Designing an antibody against a bacterial PIN domain protein

The starting design is an antibody Fv whose heavy chain (HC) and light chain (LC) both rest against the target, a bacterial PIN domain-containing protein. All structures and changes in binding described here come from computation, not from experiment.

Target sequence: MRYLLDTHAILWWRQDDPRLPHRIDALLQSTENEILFSQVSLWEIAIKRSLGKLKLEGSLEEFVDGLRNEQGFVMLPLDVSHFTRLETLPYHHGDPFDRLLIAQAMEIGAIAVTDDAAWKKYRVKTRW

Starting design: VH: QVQLVQSEAEVKKPGSSVKVSCKASGGDFIEYRFSWVRQAPGQGLEWMGGILPLLGLTNYAQKFQGRVTITADKSTSTAYMELSSLRSEDTAVYYCARNLQSLFEGSHQALAYWGQGTLVTVSS VL: DIQMTQSPSSLSASVGDRVTITCRASQSIYDSLNWYQQKPGKAPKLLIYAASRLQSGVPSRFSGSGSGTDFTLTISSLQPEDFATYYCQQEDYLPFTFGQGTKVEIK

A model of the two together, with the target as the first chain:
Amino acid sequence: MRYLLDTHAILWWRQDDPRLPHRIDALLQSTENEILFSQVSLWEIAIKRSLGKLKLEGSLEEFVDGLRNEQGFVMLPLDVSHFTRLETLPYHHGDPFDRLLIAQAMEIGAIAVTDDAAWKKYRVKTRW
Amino acid sequence: QVQLVQSEAEVKKPGSSVKVSCKASGGDFIEYRFSWVRQAPGQGLEWMGGILPLLGLTNYAQKFQGRVTITADKSTSTAYMELSSLRSEDTAVYYCARNLQSLFEGSHQALAYWGQGTLVTVSS
Amino acid sequence: DIQMTQSPSSLSASVGDRVTITCRASQSIYDSLNWYQQKPGKAPKLLIYAASRLQSGVPSRFSGSGSGTDFTLTISSLQPEDFATYYCQQEDYLPFTFGQGTKVEIK
């Protein structure tokens, strides 16, 4: 199964935050699953840090390295096809980061790991 | 204690433009959406458009596309709405409003904090 | 544009009455429905967001319900300060349209 993490899921999982459901923690550890994290989430994290709204131990580079090399998660880069899909995306969600994540999930057919009910309006499968 | 203070009432001629300001205080500015909503005398509320200052992203109601320009000045925490080619039916109270949730808090677009309103009168 | 139709357009009620205002969307808006209160000469005030979530500082006599196309604002026991005009607003599709308003007057 192919899963795309929303930004909160990435942060909570990396920080071992109890707000992440145990079933999601198990899902992310299964070798049967391909776990993706987007460059969009890295952009959101960088902005939050620059505003003083997010404290992250170590550098962003170390954070990404942990996701890729320690956990085996795959970084999903931005592609023109994601932006093309965004152009026709209904405005059920106003958050530009989430709108682009939704477009990526739709384009690659991934299941979104998110507790945001607005994603369901786009006919994207979600897990939480 | 989020406060939105708008510029004073204006009287305008048909065909001219008006620019209404909305200064925000008591909270963060650039990560929140600001909307402009107008109300003609004795009428209901009409959403005109909004801006997310952090990214400079604007959305306009199609009815106002081409006549409305919404901007923000991050250094003064001030949003602006400019309406051009004014007509008598543009006579209204113009409100600015800030979303309840920031970009980072959630997806709801509910307008939790409102300015006092700015009456714009268009008469010949 | 999504049309938002409120019922009734106006009503008269007494202090202590239970008041119910309905709002119908021209297509499904899921739970993306807000309620506002407006008194003459004043800006609107947010009461309810996401169909049923009570805004901070709003008295618990206000409640919202519904999903899809049909929504209800209820005031369980009307108070003197509740005489106002009430607006629903959808936020599912641009532009974020309002209902035409419901005026609640003293009987």

Numbering runs sequentially along each chain, not by an antibody scheme. Binder residues are marked HC or LC, and unmarked residues belong to the target.

The heavy chain covers a helical patch. In CDR-H2, HC L52, HC L55 and HC L57 gather around P96, with HC L55 also reaching W43, while HC L54 meets I47. In CDR-H3, HC L103 lies against D95, P96 and F97, HC F104 against E44, K48 and L51, and HC S107 against H93. In CDR-H1, HC I30 touches L51, and HC D28 and HC E31 form salt bridges with K53.

The light chain holds the loop around Y91 and H92, along with K121 on a helix. LC Y30 rests against H92 and K121, LC S32 hydrogen bonds to K121, LC D92 hydrogen bonds to H92, and LC L94 leans on Y91. Each round alters the working design, meaning the best so far, and is judged against it.

1. Up, down or flat: how does LC L94R affect predicted binding? Down. The leucine in CDR-L3 lies against the ring of Y91, and with arginine in its place the complex can no longer be modelled reliably. There are no new contacts to interpret, but a long, charged side chain is plausibly a poor substitute for a compact hydrocarbon at this spot. The leucine stays.

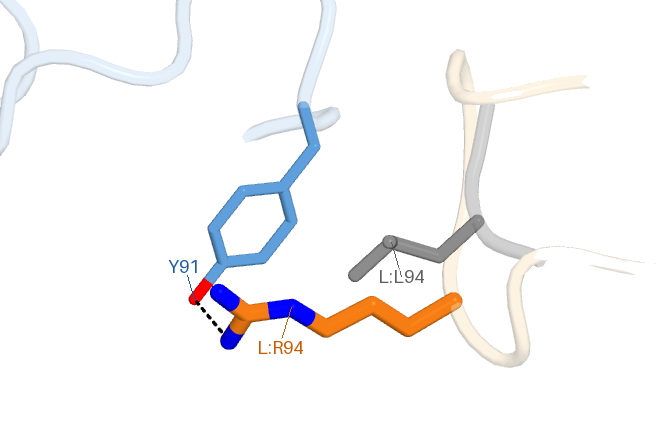
LC L94R beside target Y91, with the old side chain in gray, the new one in orange and the target in blue. Here and below, any dashes link polar atoms that lie close in one sampled model; the text follows the consensus of the predictions, so the two can differ.

2. Is the HC D28R variant expected to bind the target worse? No, about equally. The aspartate in CDR-H1 forms a salt bridge with K53, whereas arginine brings a like charge near that lysine and hydrogen bonds to the backbone of L51. HC E31 and HC F104 settle against K53, while LC S32 loses its hydrogen bond to K121 and LC D92 fits less closely against H92. Gains and losses seem to cancel, and the change is not kept.

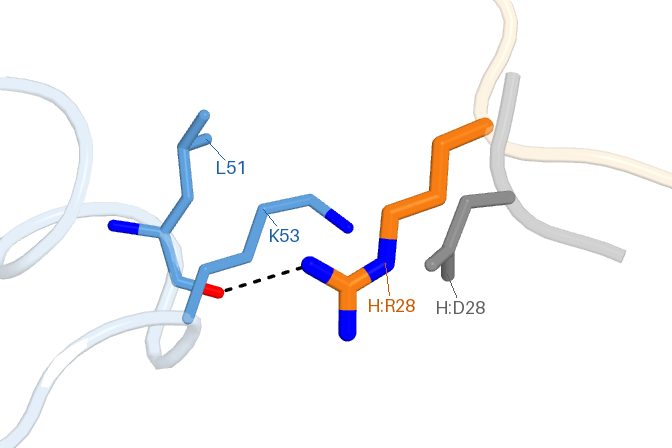
HC D28R with target L51 and K53.

3. Should LC S32G be carried forward? Yes; it is predicted to boost binding. The serine in CDR-L1 hydrogen bonds to K121, and glycine only grazes that residue, so the contacts alone do not explain the gain. Removing the side chain may relieve crowding or let the loop settle more comfortably. LC S32G joins the working design.

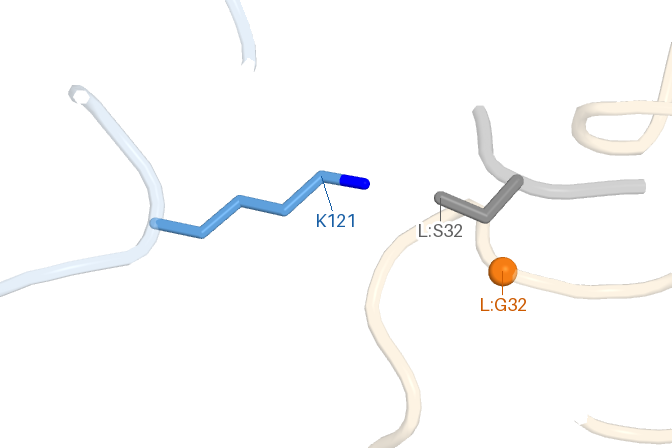
LC S32G with target K121.

4. Do HC L54F and LC D92L together damage binding? They do; predicted binding suffers badly. In the working design, HC L54 rests against I47, while LC D92 pairs its backbone with that of Y91 and both touches and hydrogen bonds to H92. The variant has no dependable modelled placement. Phenylalanine may be too bulky beside I47, and leucine has no polar group to offer the histidine, but either change could be responsible. Both are dropped.

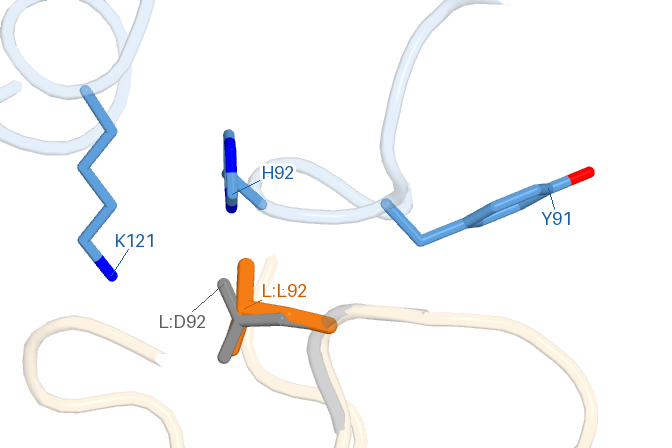
LC D92L with target Y91, H92 and K121, the variant overlaid on the earlier design's pose.

5. Does HC Q109I send predicted binding up or down, or leave it flat? Flat. This CDR-H3 glutamine hydrogen bonds to the backbone of Y91 and sits against G94. Isoleucine gives up the bond and makes only faint contact with G94. The bond therefore seems dispensable, perhaps because it does little more than replace one with water. The working design keeps glutamine.

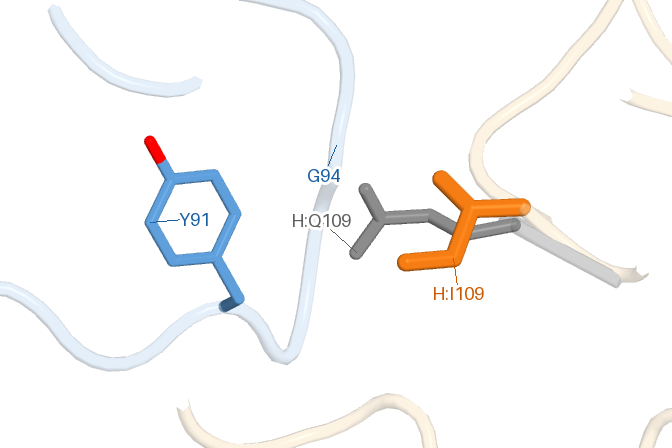
HC Q109I with target Y91 and G94.

6. Is LC L94V predicted to bind worse? No, about equally. Valine lies against Y91 just as leucine does. Set beside the arginine of round 1, this suggests that the position suits a nonpolar side chain and allows some latitude in its length. With nothing gained, leucine remains.

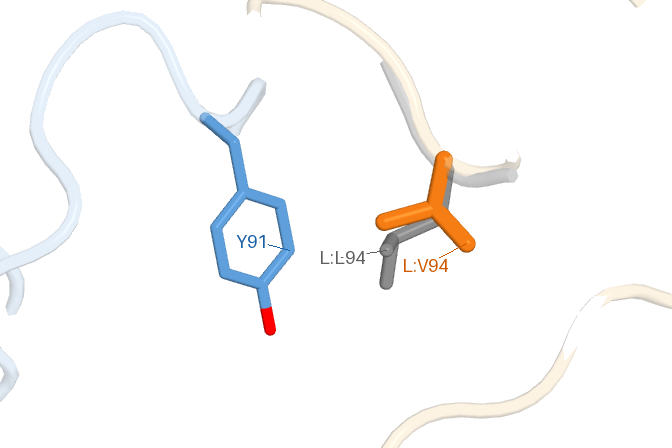
LC L94V with target Y91.

7. Should LC E91D and LC Y93P go into the working design? No; in the prediction they severely undermine binding. Before the changes, LC E91 only brushes the target's Y91, while LC Y93 lies against P90 and H92. Afterward, the binder's position on the target is uncertain. Proline removes an aromatic ring and constrains the CDR-L3 backbone, which could account for the loss, but the shorter acid at LC 91 may also contribute.

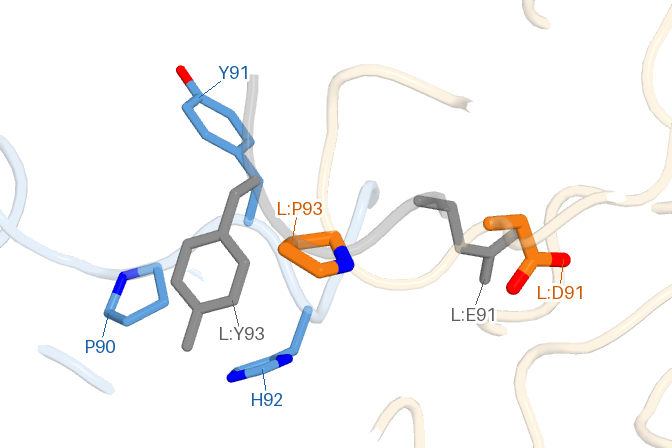
LC Y93P and LC E91D with target P90, Y91 and H92.

8. Is LC G32F harmful to binding? It is; modelled binding falls sharply. The glycine sits just within reach of K121, and phenylalanine there leaves no trustworthy picture of the complex. Glycine does better than serine at this position and far better than phenylalanine, so the simplest inference is that there is very little room. Glycine is retained.

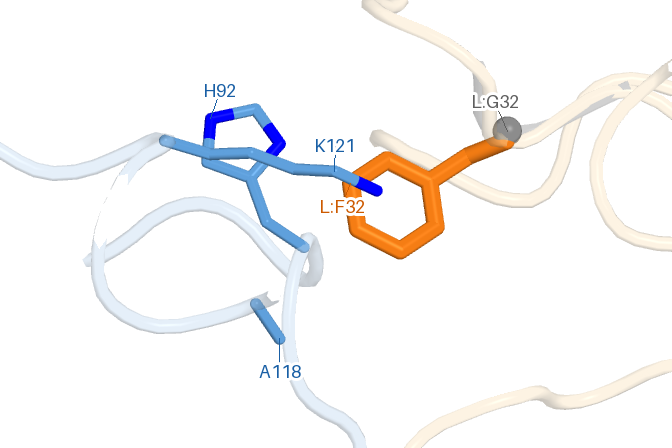
LC G32F with target H92, A118 and K121, the variant overlaid on the earlier design's pose.

9. Up, down or flat: where do HC L103Y and LC Y93E take predicted binding? Far down. In the working design, HC L103 touches F97 and LC Y93 covers P90 and H92, but the variant's contacts cannot be read with confidence. One change enlarges a side chain against a hydrophobic patch, and the other trades a ring for a negative charge. This round cannot separate their effects, and neither is kept.

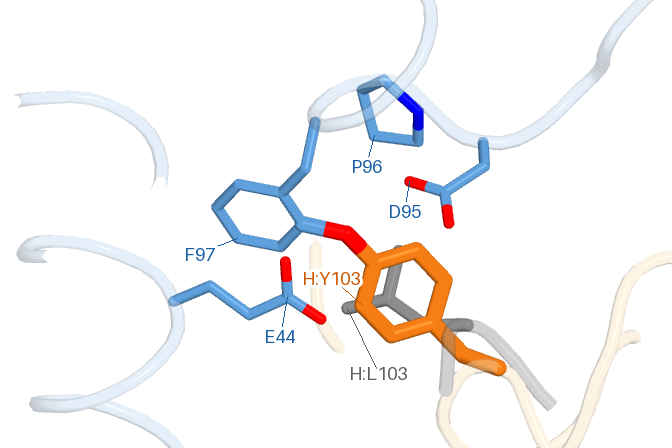
HC L103Y with target E44, D95, P96 and F97.

10. Are HC L103Y and LC Y30W together expected to make binding worse? No, it stays about the same. Tyrosine at HC 103 spreads from F97 onto D95 and P96, although its neighbor HC F104 loses touch with L51. Tryptophan at LC 30 meets H92 and K121, as the tyrosine there does. Since HC L103Y is tolerated here, LC Y93E becomes the likelier cause of the loss in round 9. The working design is unchanged.

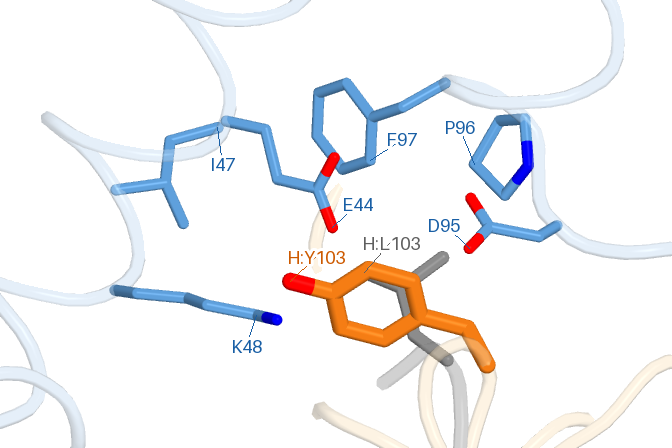
HC L103Y with target E44, I47, K48, D95, P96 and F97.

11. Should HC Q109K be adopted? No; it is predicted to weaken binding. Lysine hydrogen bonds to the backbone of both Y91 and H92, but lacks the glutamine's contact with G94. Isoleucine also largely gives up that contact without penalty, so the new charge is the more plausible problem. Pulling a charged group away from water can cost more than an added hydrogen bond repays.

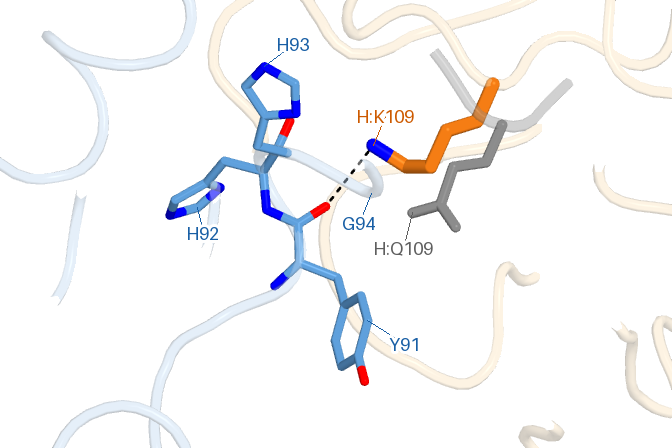
HC Q109K with target Y91, H92, H93 and G94.

12. Does LC Y30W on its own damage binding? It doesn't; predicted binding is stable. The tyrosine in CDR-L1 lies against H92 and K121, while tryptophan here keeps only the K121 contact. Either ring can presumably rest along the hydrocarbon part of the lysine. This also suggests that neither change in round 10 was masking a large effect of the other. Tyrosine stays.

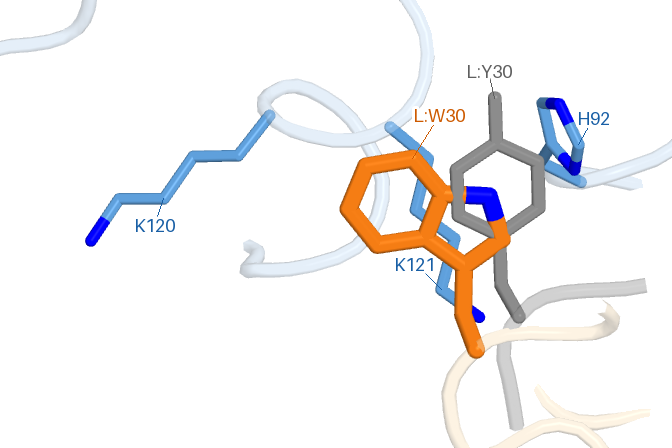
LC Y30W with target H92, K120 and K121.

13. With LC D31Q, is predicted binding up, down or flat? Down. This CDR-L1 aspartate forms a salt bridge with K121, and the neutral glutamine hardly engages the lysine at all. LC D92 also loses its hydrogen bond to H92. The charge pair appears useful in itself and may help hold the neighboring light-chain contacts in place, so aspartate is kept.

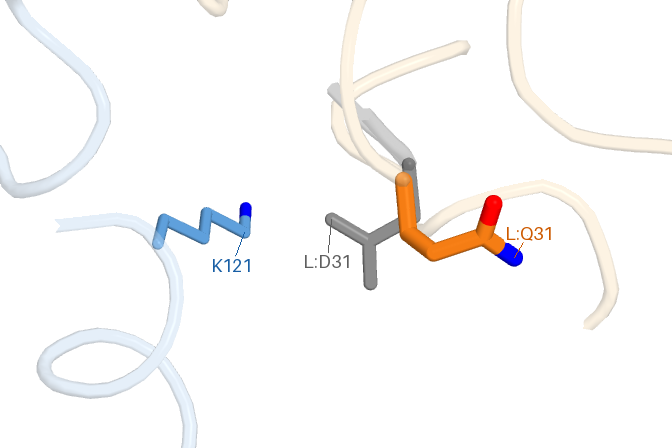
LC D31Q with target K121.

14. Is the LC Y93S variant expected to bind worse? Yes, much worse. Tyrosine lays a broad ring against P90 and H92, whereas the small serine only skims Y91 and H92. A contact gained between HC I30 and L51 does not make up for it. This single change isolates the position and suggests that losing the ring could also explain rounds 7 and 9. The tyrosine remains.

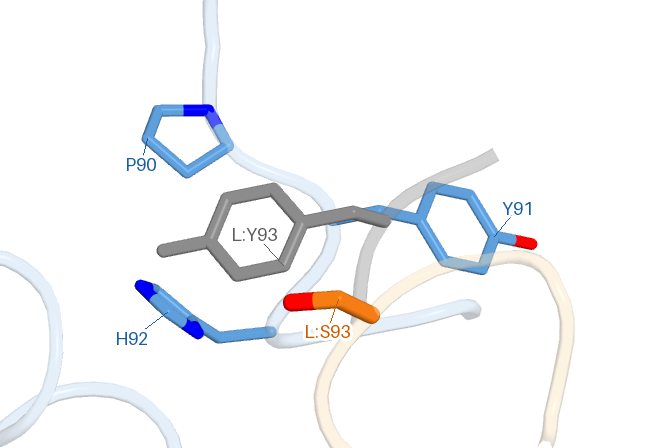
LC Y93S with target P90, Y91 and H92.

15. Should HC D28R and HC R33K be taken forward together? Yes; the pair is predicted to strengthen binding. As in round 2, HC R28 trades the K53 salt bridge for a hydrogen bond to the L51 backbone, with a like charge nearby. Also in CDR-H1, HC K33 hydrogen bonds to the backbone of G94, where the arginine has no lasting target contact. HC E31 gains contact with L51 and sits closer against K53, and HC F104 reaches F97. The neutral result for HC D28R on an earlier design hints that the lysine matters, but HC R33K is not tested alone, so the credit goes to the pair. Both enter the working design.

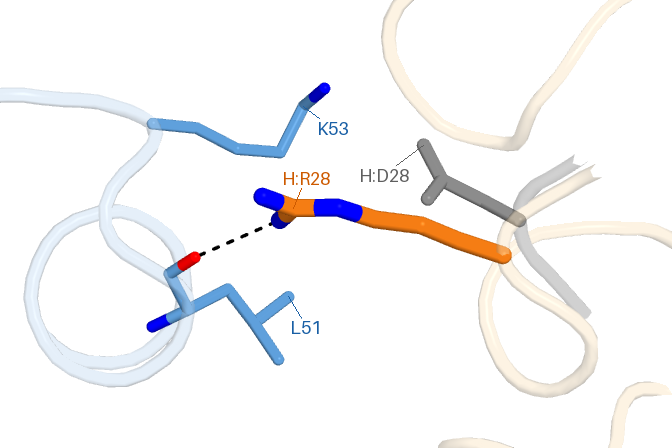
HC D28R with target L51 and K53.

16. Does HC S102A hurt binding? It doesn't; predicted binding improves. Neither serine nor alanine at this CDR-H3 position makes steady contact with the target, so the effect is probably indirect. HC F104 gains a backbone hydrogen bond with D95 and moves off L51 and K53, while HC E31 fits less closely against K53 but keeps its salt bridge. Alanine may favor a slightly different loop shape. The change is kept.

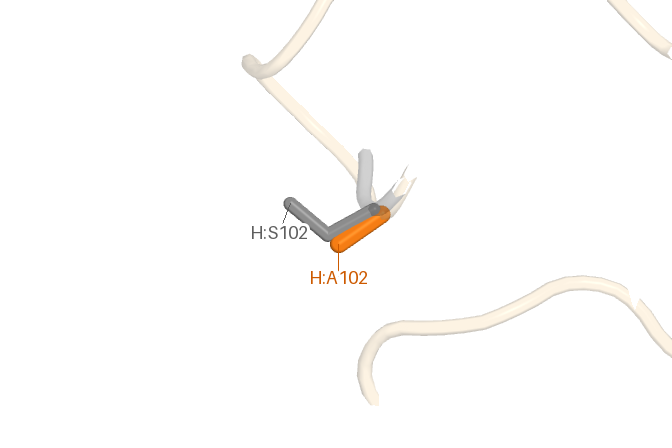
HC S102A, with no target residue near enough to be drawn.

The best design overall carries LC S32G, HC D28R, HC R33K and HC S102A. It is predicted to bind far better than the starting design, and its interface is modelled with confidence.

Final design: VH: QVQLVQSEAEVKKPGSSVKVSCKASGGRFIEYKFSWVRQAPGQGLEWMGGILPLLGLTNYAQKFQGRVTITADKSTSTAYMELSSLRSEDTAVYYCARNLQALFEGSHQALAYWGQGTLVTVSS VL: DIQMTQSPSSLSASVGDRVTITCRASQSIYDGLNWYQQKPGKAPKLLIYAASRLQSGVPSRFSGSGSGTDFTLTISSLQPEDFATYYCQQEDYLPFTFGQGTKVEIK

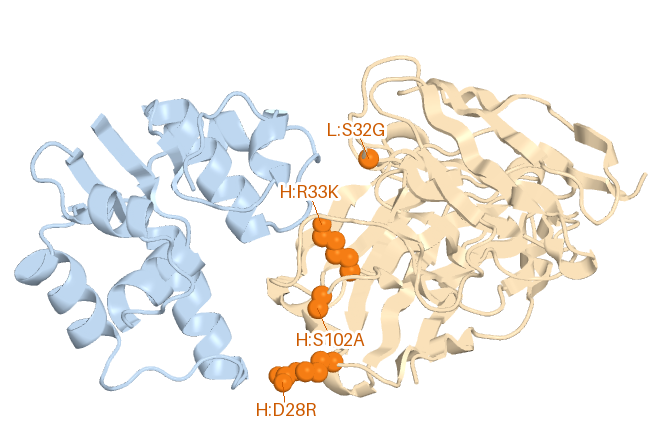
The whole final complex, with the target in pale blue, the binder in pale orange and the side chains that differ from the start as orange spheres.

What does this target want from a binder? Along its P90 to H92 loop, the predictions favor an aromatic ring at LC 93 and a nonpolar side chain, leucine or valine, at LC 94. LC D92 hydrogen bonds to H92 and LC F96 and HC N59 meet Y91, though none of these is tested alone. Around K121, the favored arrangement is an acid at LC 31, tyrosine or tryptophan at LC 30, and glycine at LC 32.

On the heavy-chain side, the modelled interface rests on hydrophobic cover. HC L52, HC L55 and HC L57 surround P96, HC L103 meets P96 and F97, and HC F104 lies against E44, I47, K48 and F97. HC E31 pairs with K53, while HC K33, HC S107 and HC Q109 hydrogen bond to the target loop's backbone. The predictions favor HC K33 together with HC R28, although the arginine has no steady target contact in the final model, and alanine over serine at HC 102.

They weigh against removing the ring at LC 93, adding bulk at LC 32, neutralizing LC 31, or placing a positive charge at LC 94 or HC 109. Larger rings at LC 30 and HC 103 bring no predicted gain, and an extra hydrogen bond is no guarantee of one.